A tryptophan on a short helical stretch of the target lay in the middle of this site, with an acid-bearing helix and a strand nearby. The target was a large polyvalent protein associated domain-containing protein from Eubacteriales, or possibly one domain of it, and the binder was a nanobody.

The target's sequence: MSDIEEILAALTPKWFDRATVYTGSEGEFRYRFRREKETVSAAVYTRLCYEKAEDVEEREFPRDEQGVESLRQWVAERYQSFLSSNKG

The starting nanobody: QVQLQESGGGLVQAGGSLRLSCAASAAIDDIAYVGWYRQAPGKERAAAAAANDDGGQYAADSVKGRFTISRDNAKNTVYLQMNSLKPEDTAVYYCAAVSFSDTLRVYWGQGTQVTVSS

Predicted structure:
Amino acid sequence: MSDIEEILAALTPKWFDRATVYTGSEGEFRYRFRREKETVSAAVYTRLCYEKAEDVEEREFPRDEQGVESLRQWVAERYQSFLSSNKG
Amino acid sequence: QVQLQESGGGLVQAGGSLRLSCAASAAIDDIAYVGWYRQAPGKERAAAAAANDDGGQYAADSVKGRFTISRDNAKNTVYLQMNSLKPEDTAVYYCAAVSFSDTLRVYWGQGTQVTVSS
Repeated sequence: MSDIEEILAALTPKWFDRATVYTGSEGEFRYRFRREKETVSAAVYTRLCYEKAEDVEEREFPRDEQGVESLRQWVAERYQSFLSSNKG
Repeated sequence: QVQLQESGGGLVQAGGSLRLSCAASAAIDDIAYVGWYRQAPGKERAAAAAANDDGGQYAADSVKGRFTISRDNAKNTVYLQMNSLKPEDTAVYYCAAVSFSDTLRVYWGQGTQVTVSS
């Protein structure tokens, strides 16, 4: 059973104040967020750690309500693409 | 390990009200989100209502205006007030909480049955 929808629903601009880097996974689908002053970087990948993975997709989002909503949608779309490609 | 336990379900007639409770076995200081989910017979579990720790709230269109989330911090308990209940609200209701520690984590309750008769 996937928890990714609940994880994404919890993300808000204020929530990103808790730490600089956040990581998690859903099976082989892995994600990492890095907080900046005005933005959040989001990365998705499937193998190895973030620093060594060769399939990293990464995007930067504004750290406001609209930016975090775009981040949620982007990660959800990447997860669905991962499921469809059977790259698990 | 913190566990969540739902209570307050039962049988109620259409138009009635119920209040569900979700109690944590220990204080969870880092809860960023609490959600109530429901699974009707033959359907997948879906979000009904949720609240973030910054005051943001969500309600599915089918329950908007009828379901309200509240908290009692002294009791480490979250409530779902359900008013104007309809037979289509019949489902098992689950609470979920998202917290931060060294990684993101979701806690789930075991579920409580709500049955709304016509």

All structures and binding effects here were predicted by a model, so experiments might tell a different story. Residues were numbered sequentially along each chain, without an antibody scheme.

That tryptophan was Trp15, and the binder initially surrounded it with Ala32 from CDR1 and Phe100 and Leu104 from CDR3. The binder's Tyr33, Tyr37, Val98, Val106 and Trp108 lay along the target helix running from Asp3 to Ala10, while its Asp30 and Asp53 formed salt bridges with target Arg18. Each variant was made from the running best and compared with it.

The first mutation, Val106→Lys in CDR3, scored below the starting design. Valine had rested against target Asp3, Glu6 and Ile7. Lysine might have seemed a natural partner for those acids, but the variant could not be placed reliably. Perhaps a compact nonpolar group beside Ile7 mattered more than charge.

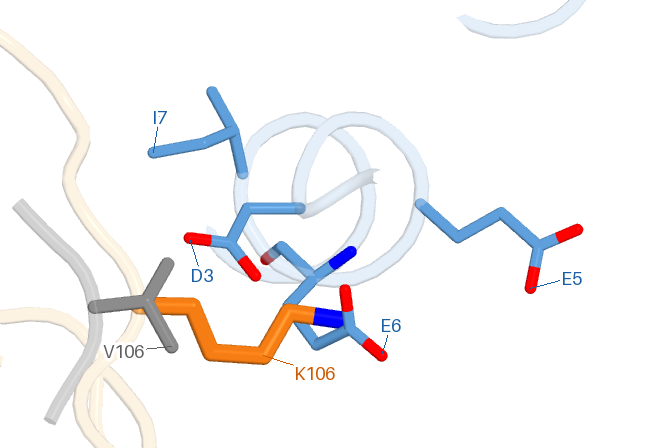
Val106→Lys laid onto the earlier pose, with the old side chain gray, the new one orange, and target Asp3, Glu5, Glu6 and Ile7 blue. Only one of the repeated predictions is pictured each time, with dashes for its possible hydrogen bonds; a bond that most other predictions lack is treated as absent in the text.

Phe100→Tyr, also in CDR3, scored above the start and became the running best. The ring stayed on target Trp15 but exchanged Tyr22 for Arg18 as a neighbor, and binder Val98 now reached Trp15 too. The added hydroxyl plausibly suited a spot where aromatic surface met a charged group.

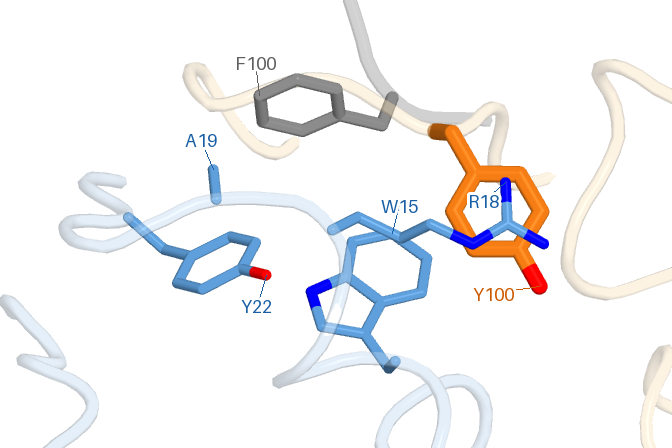
Phe100→Tyr beside target Trp15, Arg18, Ala19 and Tyr22.

Ser99→Tyr + Tyr100→Gly scored far below the running best. Serine had only grazed target Trp15, whereas Tyr100 had lain against both Trp15 and Arg18. With the ring shifted one place along the loop, no dependable pose emerged. Lost packing, new bulk or glycine's flexibility could each have contributed.

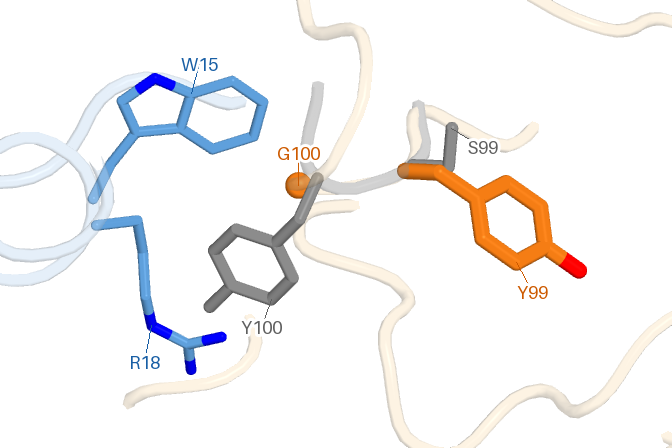
Ser99→Tyr + Tyr100→Gly overlaid on the earlier pose, with target Trp15 and Arg18.

With Ala32→Phe in CDR1, the design scored far below the running best. Alanine's methyl group had sat against target Trp15, and the variant's placement was uncertain. A reasonable inference was that this corner had too little room for a phenyl ring.

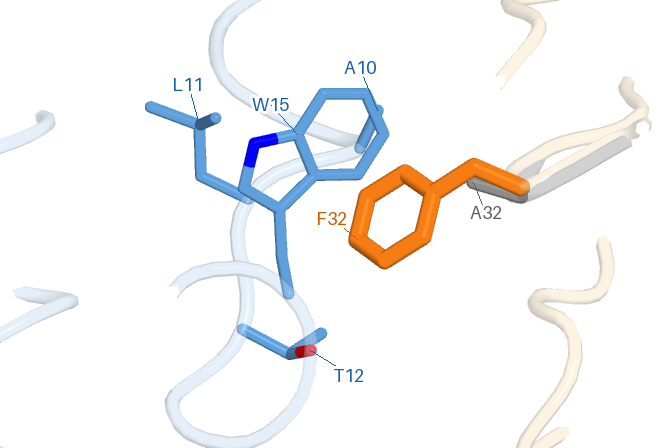
Ala32→Phe superimposed on the earlier pose, near target Ala10, Leu11, Thr12 and Trp15.

The CDR3 pair Tyr100→Asp + Arg105→Lys scored far below the running best. Arginine had merely brushed target Ile7, and lysine preserved its charge, while aspartate removed the ring that had covered target Trp15 and Arg18. That made position 100 the likelier cause, although the mutations were not separated and the new contacts could not be trusted.

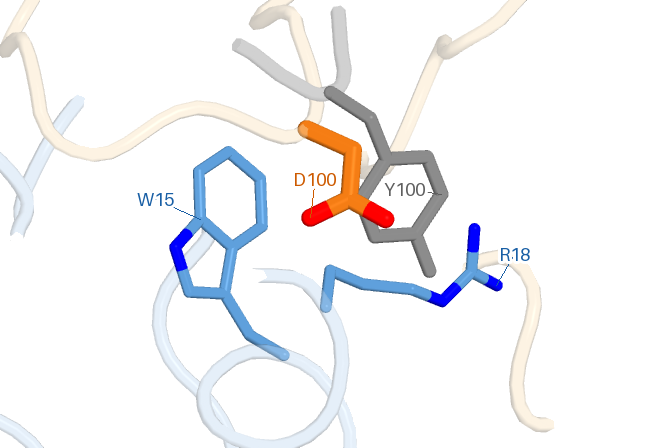
Tyr100→Asp laid onto the earlier pose, beside target Trp15 and Arg18.

Asp102→Glu in CDR3 scored above the running best and was carried forward with Tyr100. The main chain here was already hydrogen-bonded to that of target Thr23. Glutamate kept both the bond and the negative charge, and added contact with target Ala19. Its extra methylene apparently supplied the necessary reach.

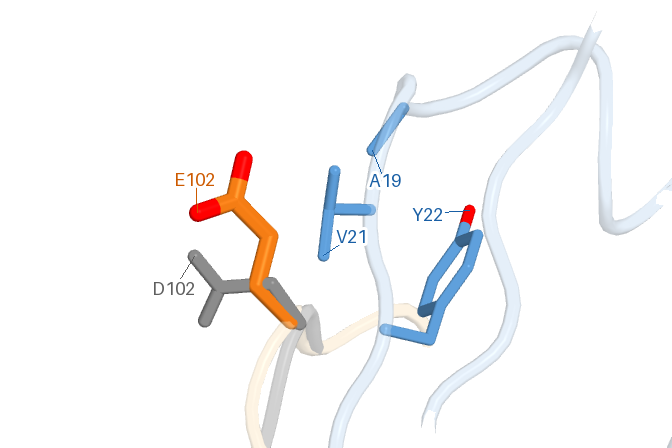
Asp102→Glu with target Ala19, Val21 and Tyr22.

Ala32→Phe, repeated on this new background, scored far below the running best. Alanine by now made only glancing contact with target Trp15, and phenylalanine settled against both Thr12 and Trp15. However, the binder's framework Tyr37 lost its hydrogen bond to target Glu6. The ring may have made room for itself by shifting the binder, gaining contact locally at a cost elsewhere.

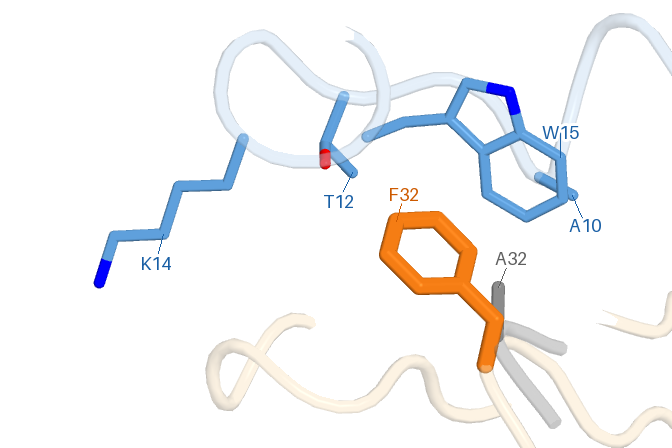
Ala32→Phe among target Ala10, Thr12, Lys14 and Trp15.

In CDR2, Asp54→Pro scored about level with the running best and was not kept. Aspartate had touched target Thr12 while sitting near the like charge of Glu65; proline made no lasting contact. Meanwhile, binder Asn52 gained a hydrogen bond to the backbone of target Ala9, and binder Asp53 gained a backbone hydrogen bond to target Thr12 and contact with Lys14. The gains and losses seemed to cancel.

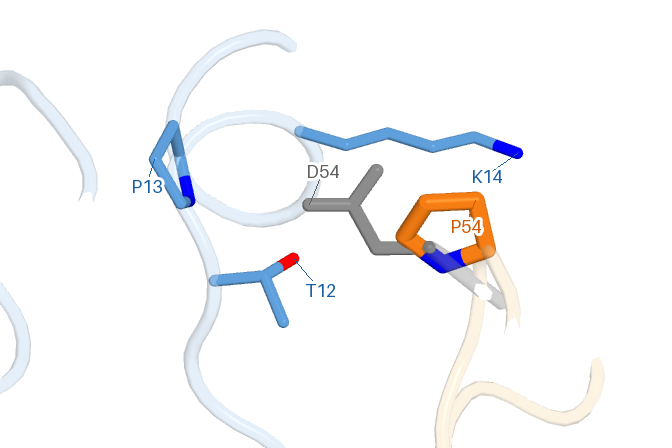
Asp54→Pro near target Thr12, Pro13 and Lys14.

Glu102→Asp + Thr103→Ser scored below the running best. The shorter acid gave up both the contact with target Ala19 and the main-chain bond to Thr23, only skimming Val21, Tyr22 and Thr23. Binder position 103 hardly met Thr23 with either side chain. This agreed with the earlier preference for glutamate, though serine may have shared the cost, since aspartate had previously held that bond.

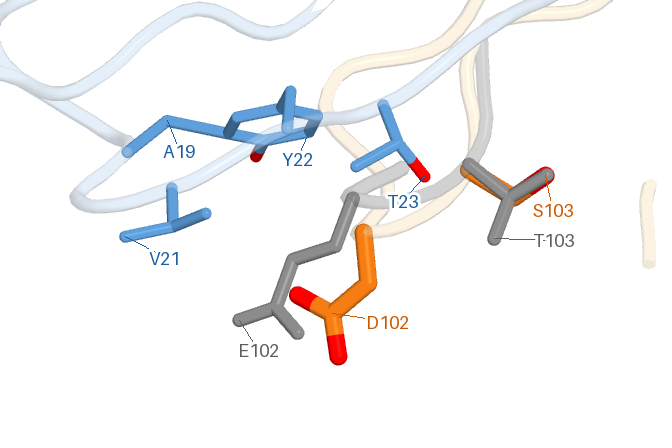
Glu102→Asp + Thr103→Ser alongside target Ala19, Val21, Tyr22 and Thr23.

Next came Tyr100→Asp + Leu104→Ile, which scored far below the running best. Leucine had nestled among target Ile7, Trp15, Tyr22, Thr23, Tyr31 and Phe33, with its backbone bonded to that of Thr23. The variant had no convincing pose. Isoleucine branches closer to the backbone and might have fitted differently, but losing the binder's Tyr100 ring from Trp15 could have been enough.

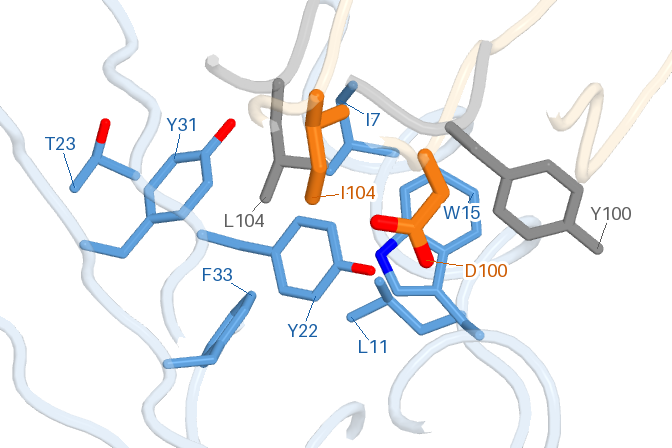
Tyr100→Asp + Leu104→Ile overlaid on the earlier pose, with target residues including Ile7, Trp15, Tyr22 and Tyr31.

On its own, Leu104→Trp scored far below the running best. The largely nonpolar, aromatic pocket that had held leucine was a chemical match for tryptophan, yet the model found no secure arrangement for the complex. The rigid indole was probably too large for the space.

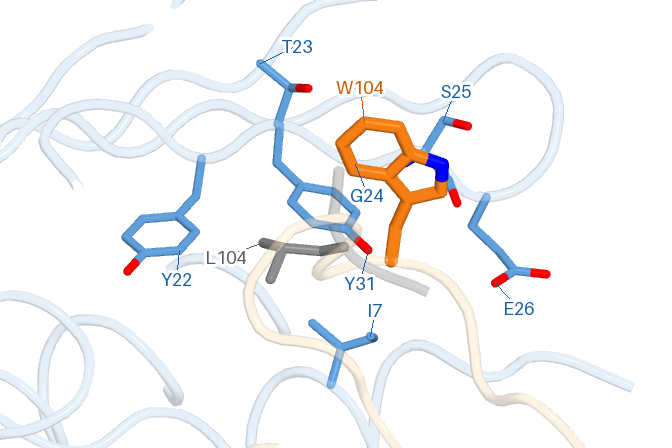
Leu104→Trp superimposed on the earlier pose, with target residues including Ile7, Tyr22, Thr23 and Tyr31.

Combining CDR1 and CDR3 mutations, Tyr33→Glu + Leu104→Val scored far below the running best. Tyrosine had covered target Glu6, Ala9 and Ala10, so glutamate would have removed a broad ring and brought one acid toward another. Valine would also have reached less deeply into leucine's pocket. Without a reliable pose or separate variants, neither could take the blame alone.

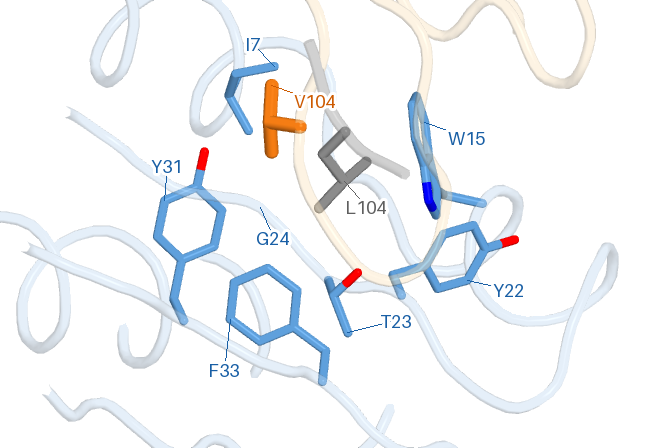
Leu104→Val laid onto the earlier pose, with target residues including Ile7, Trp15, Tyr31 and Phe33.

The variant Asp29→Trp + Glu102→Phe scored below the running best. Position 29, in CDR1, had no persistent contact with the target before or after. Phenylalanine at 102 preserved glutamate's contact with target Ala19 and its backbone bond to Thr23. The contacts therefore left this result unexplained.

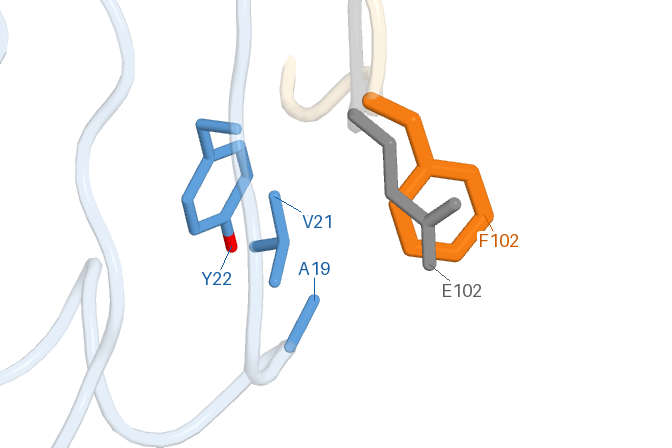
Glu102→Phe beside target Ala19, Val21 and Tyr22.

Tyr100→Asp + Leu104→Met scored far below the running best. Methionine offered a flexible, nonpolar substitute in leucine's pocket, but the tyrosine over target Trp15 and Arg18 was gone, and the complex could not be modelled with confidence. Every variant carrying Asp100 had fared this way, whatever its partner mutation, which cast suspicion on aspartate and said little about methionine.

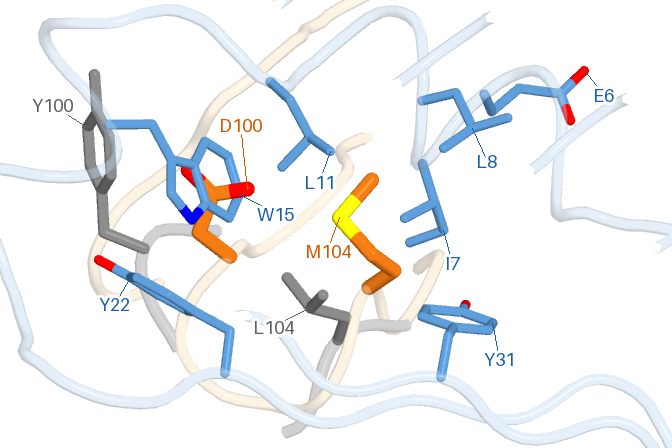
Tyr100→Asp + Leu104→Met overlaid on the earlier pose, with target residues including Ile7, Leu11, Trp15 and Tyr22.

With Leu104→Arg, the design scored far below the running best. Arginine made a hydrogen bond to target Thr23 but surrendered leucine's packing. Binder Glu102 lost its hold on target Ala19 and Thr23, and binder Trp108 lost its hydrogen bond to target Asp3. New contacts from binder Val98, Tyr100 and Thr103 to target Glu6, Lys14 and Trp15, respectively, did not compensate. A long, charged side chain at a nonpolar pocket had probably displaced the loop.

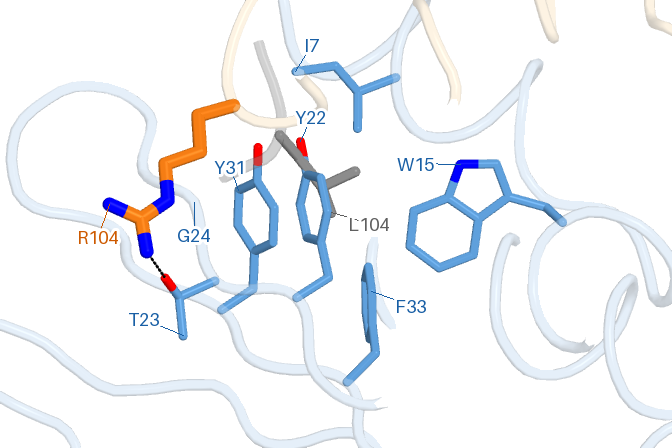
Leu104→Arg with target residues including Ile7, Trp15, Tyr22, Thr23 and Tyr31.

Glu102→Gln + Leu104→Pro scored above the running best, and both mutations were kept. Glutamine retained the contact with target Ala19 and the main-chain bond to Thr23, and added a hydrogen bond to the backbone of Val21. Its amide could donate such a bond, as a carboxylate could not. Proline held on to target Ile7 and Trp15 but let go of the rest of the pocket and of leucine's backbone bond to Thr23.

Elsewhere, binder Asp53 and Tyr100 came against target Lys14, and binder Val98 against target Glu6. Proline may have stiffened the loop in a useful shape, or glutamine may have outweighed a loss at 104; the credit belonged to the pair.

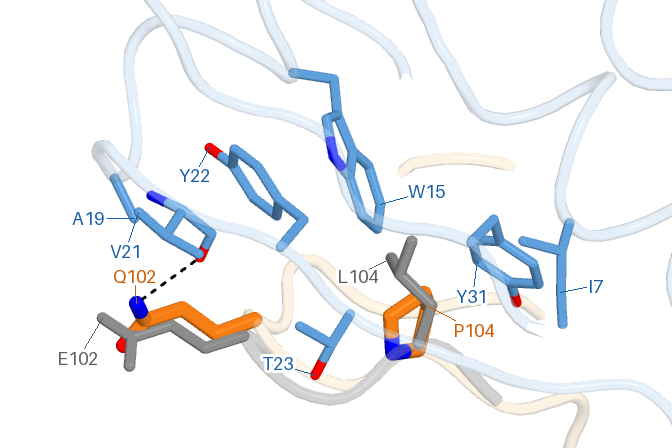
Glu102→Gln + Leu104→Pro with target residues including Ile7, Trp15, Ala19, Val21 and Thr23.

Val98→Ile in CDR3 scored below the running best. Both side chains touched target Glu6, Ile7, Ala10 and Trp15, but with isoleucine, Glu6 lost its packing against binder Tyr33 and its hydrogen bond from binder Tyr37. One extra carbon seemed enough to disturb the neighbors in an already filled space.

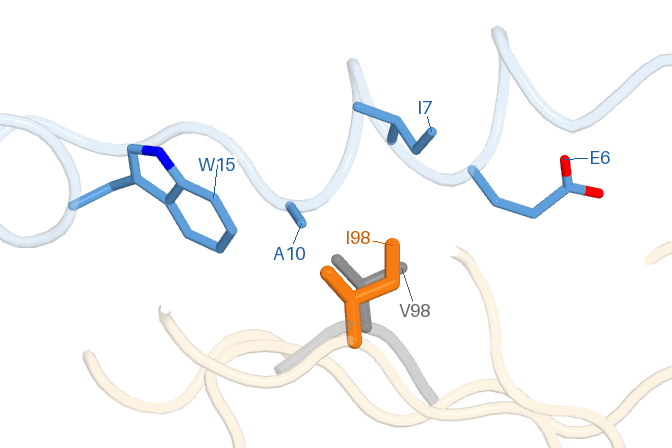
Val98→Ile among target Glu6, Ile7, Ala10 and Trp15.

The best design overall thus carried Phe100→Tyr + Asp102→Gln + Leu104→Pro. It scored far above the start, and its interface was predicted with moderate confidence.

Its sequence: QVQLQESGGGLVQAGGSLRLSCAASAAIDDIAYVGWYRQAPGKERAAAAAANDDGGQYAADSVKGRFTISRDNAKNTVYLQMNSLKPEDTAVYYCAAVSYSQTPRVYWGQGTQVTVSS

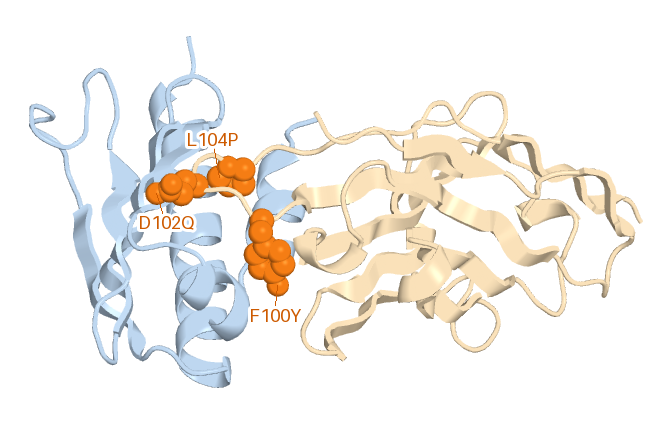
The whole final complex, with the target pale blue, the binder pale orange, and side chains that differ from the start as orange spheres.

What, then, did this target want from a binder? The predictions favored a close fit around its Trp15 and Ile7, built from tyrosine at binder position 100 and compact nonpolar residues at 32, 98, 104 and 106. Along the target strand they favored glutamine at 102, in combination with Pro104, touching Ala19 and bonding to the backbone at Val21 and Thr23. Around that core, binder Tyr33 and Tyr37 held target Glu6, while binder Asp30 and Asp53 formed salt bridges with target Arg18 and Lys14, although none of these was tested alone.

The predictions disfavored added bulk at binder positions 32 and 98, tryptophan or arginine at 104, lysine at 106, and every combination that removed the ring at 100. Above all, they favored side chains that fitted the available space and left the neighboring hydrogen bonds in place.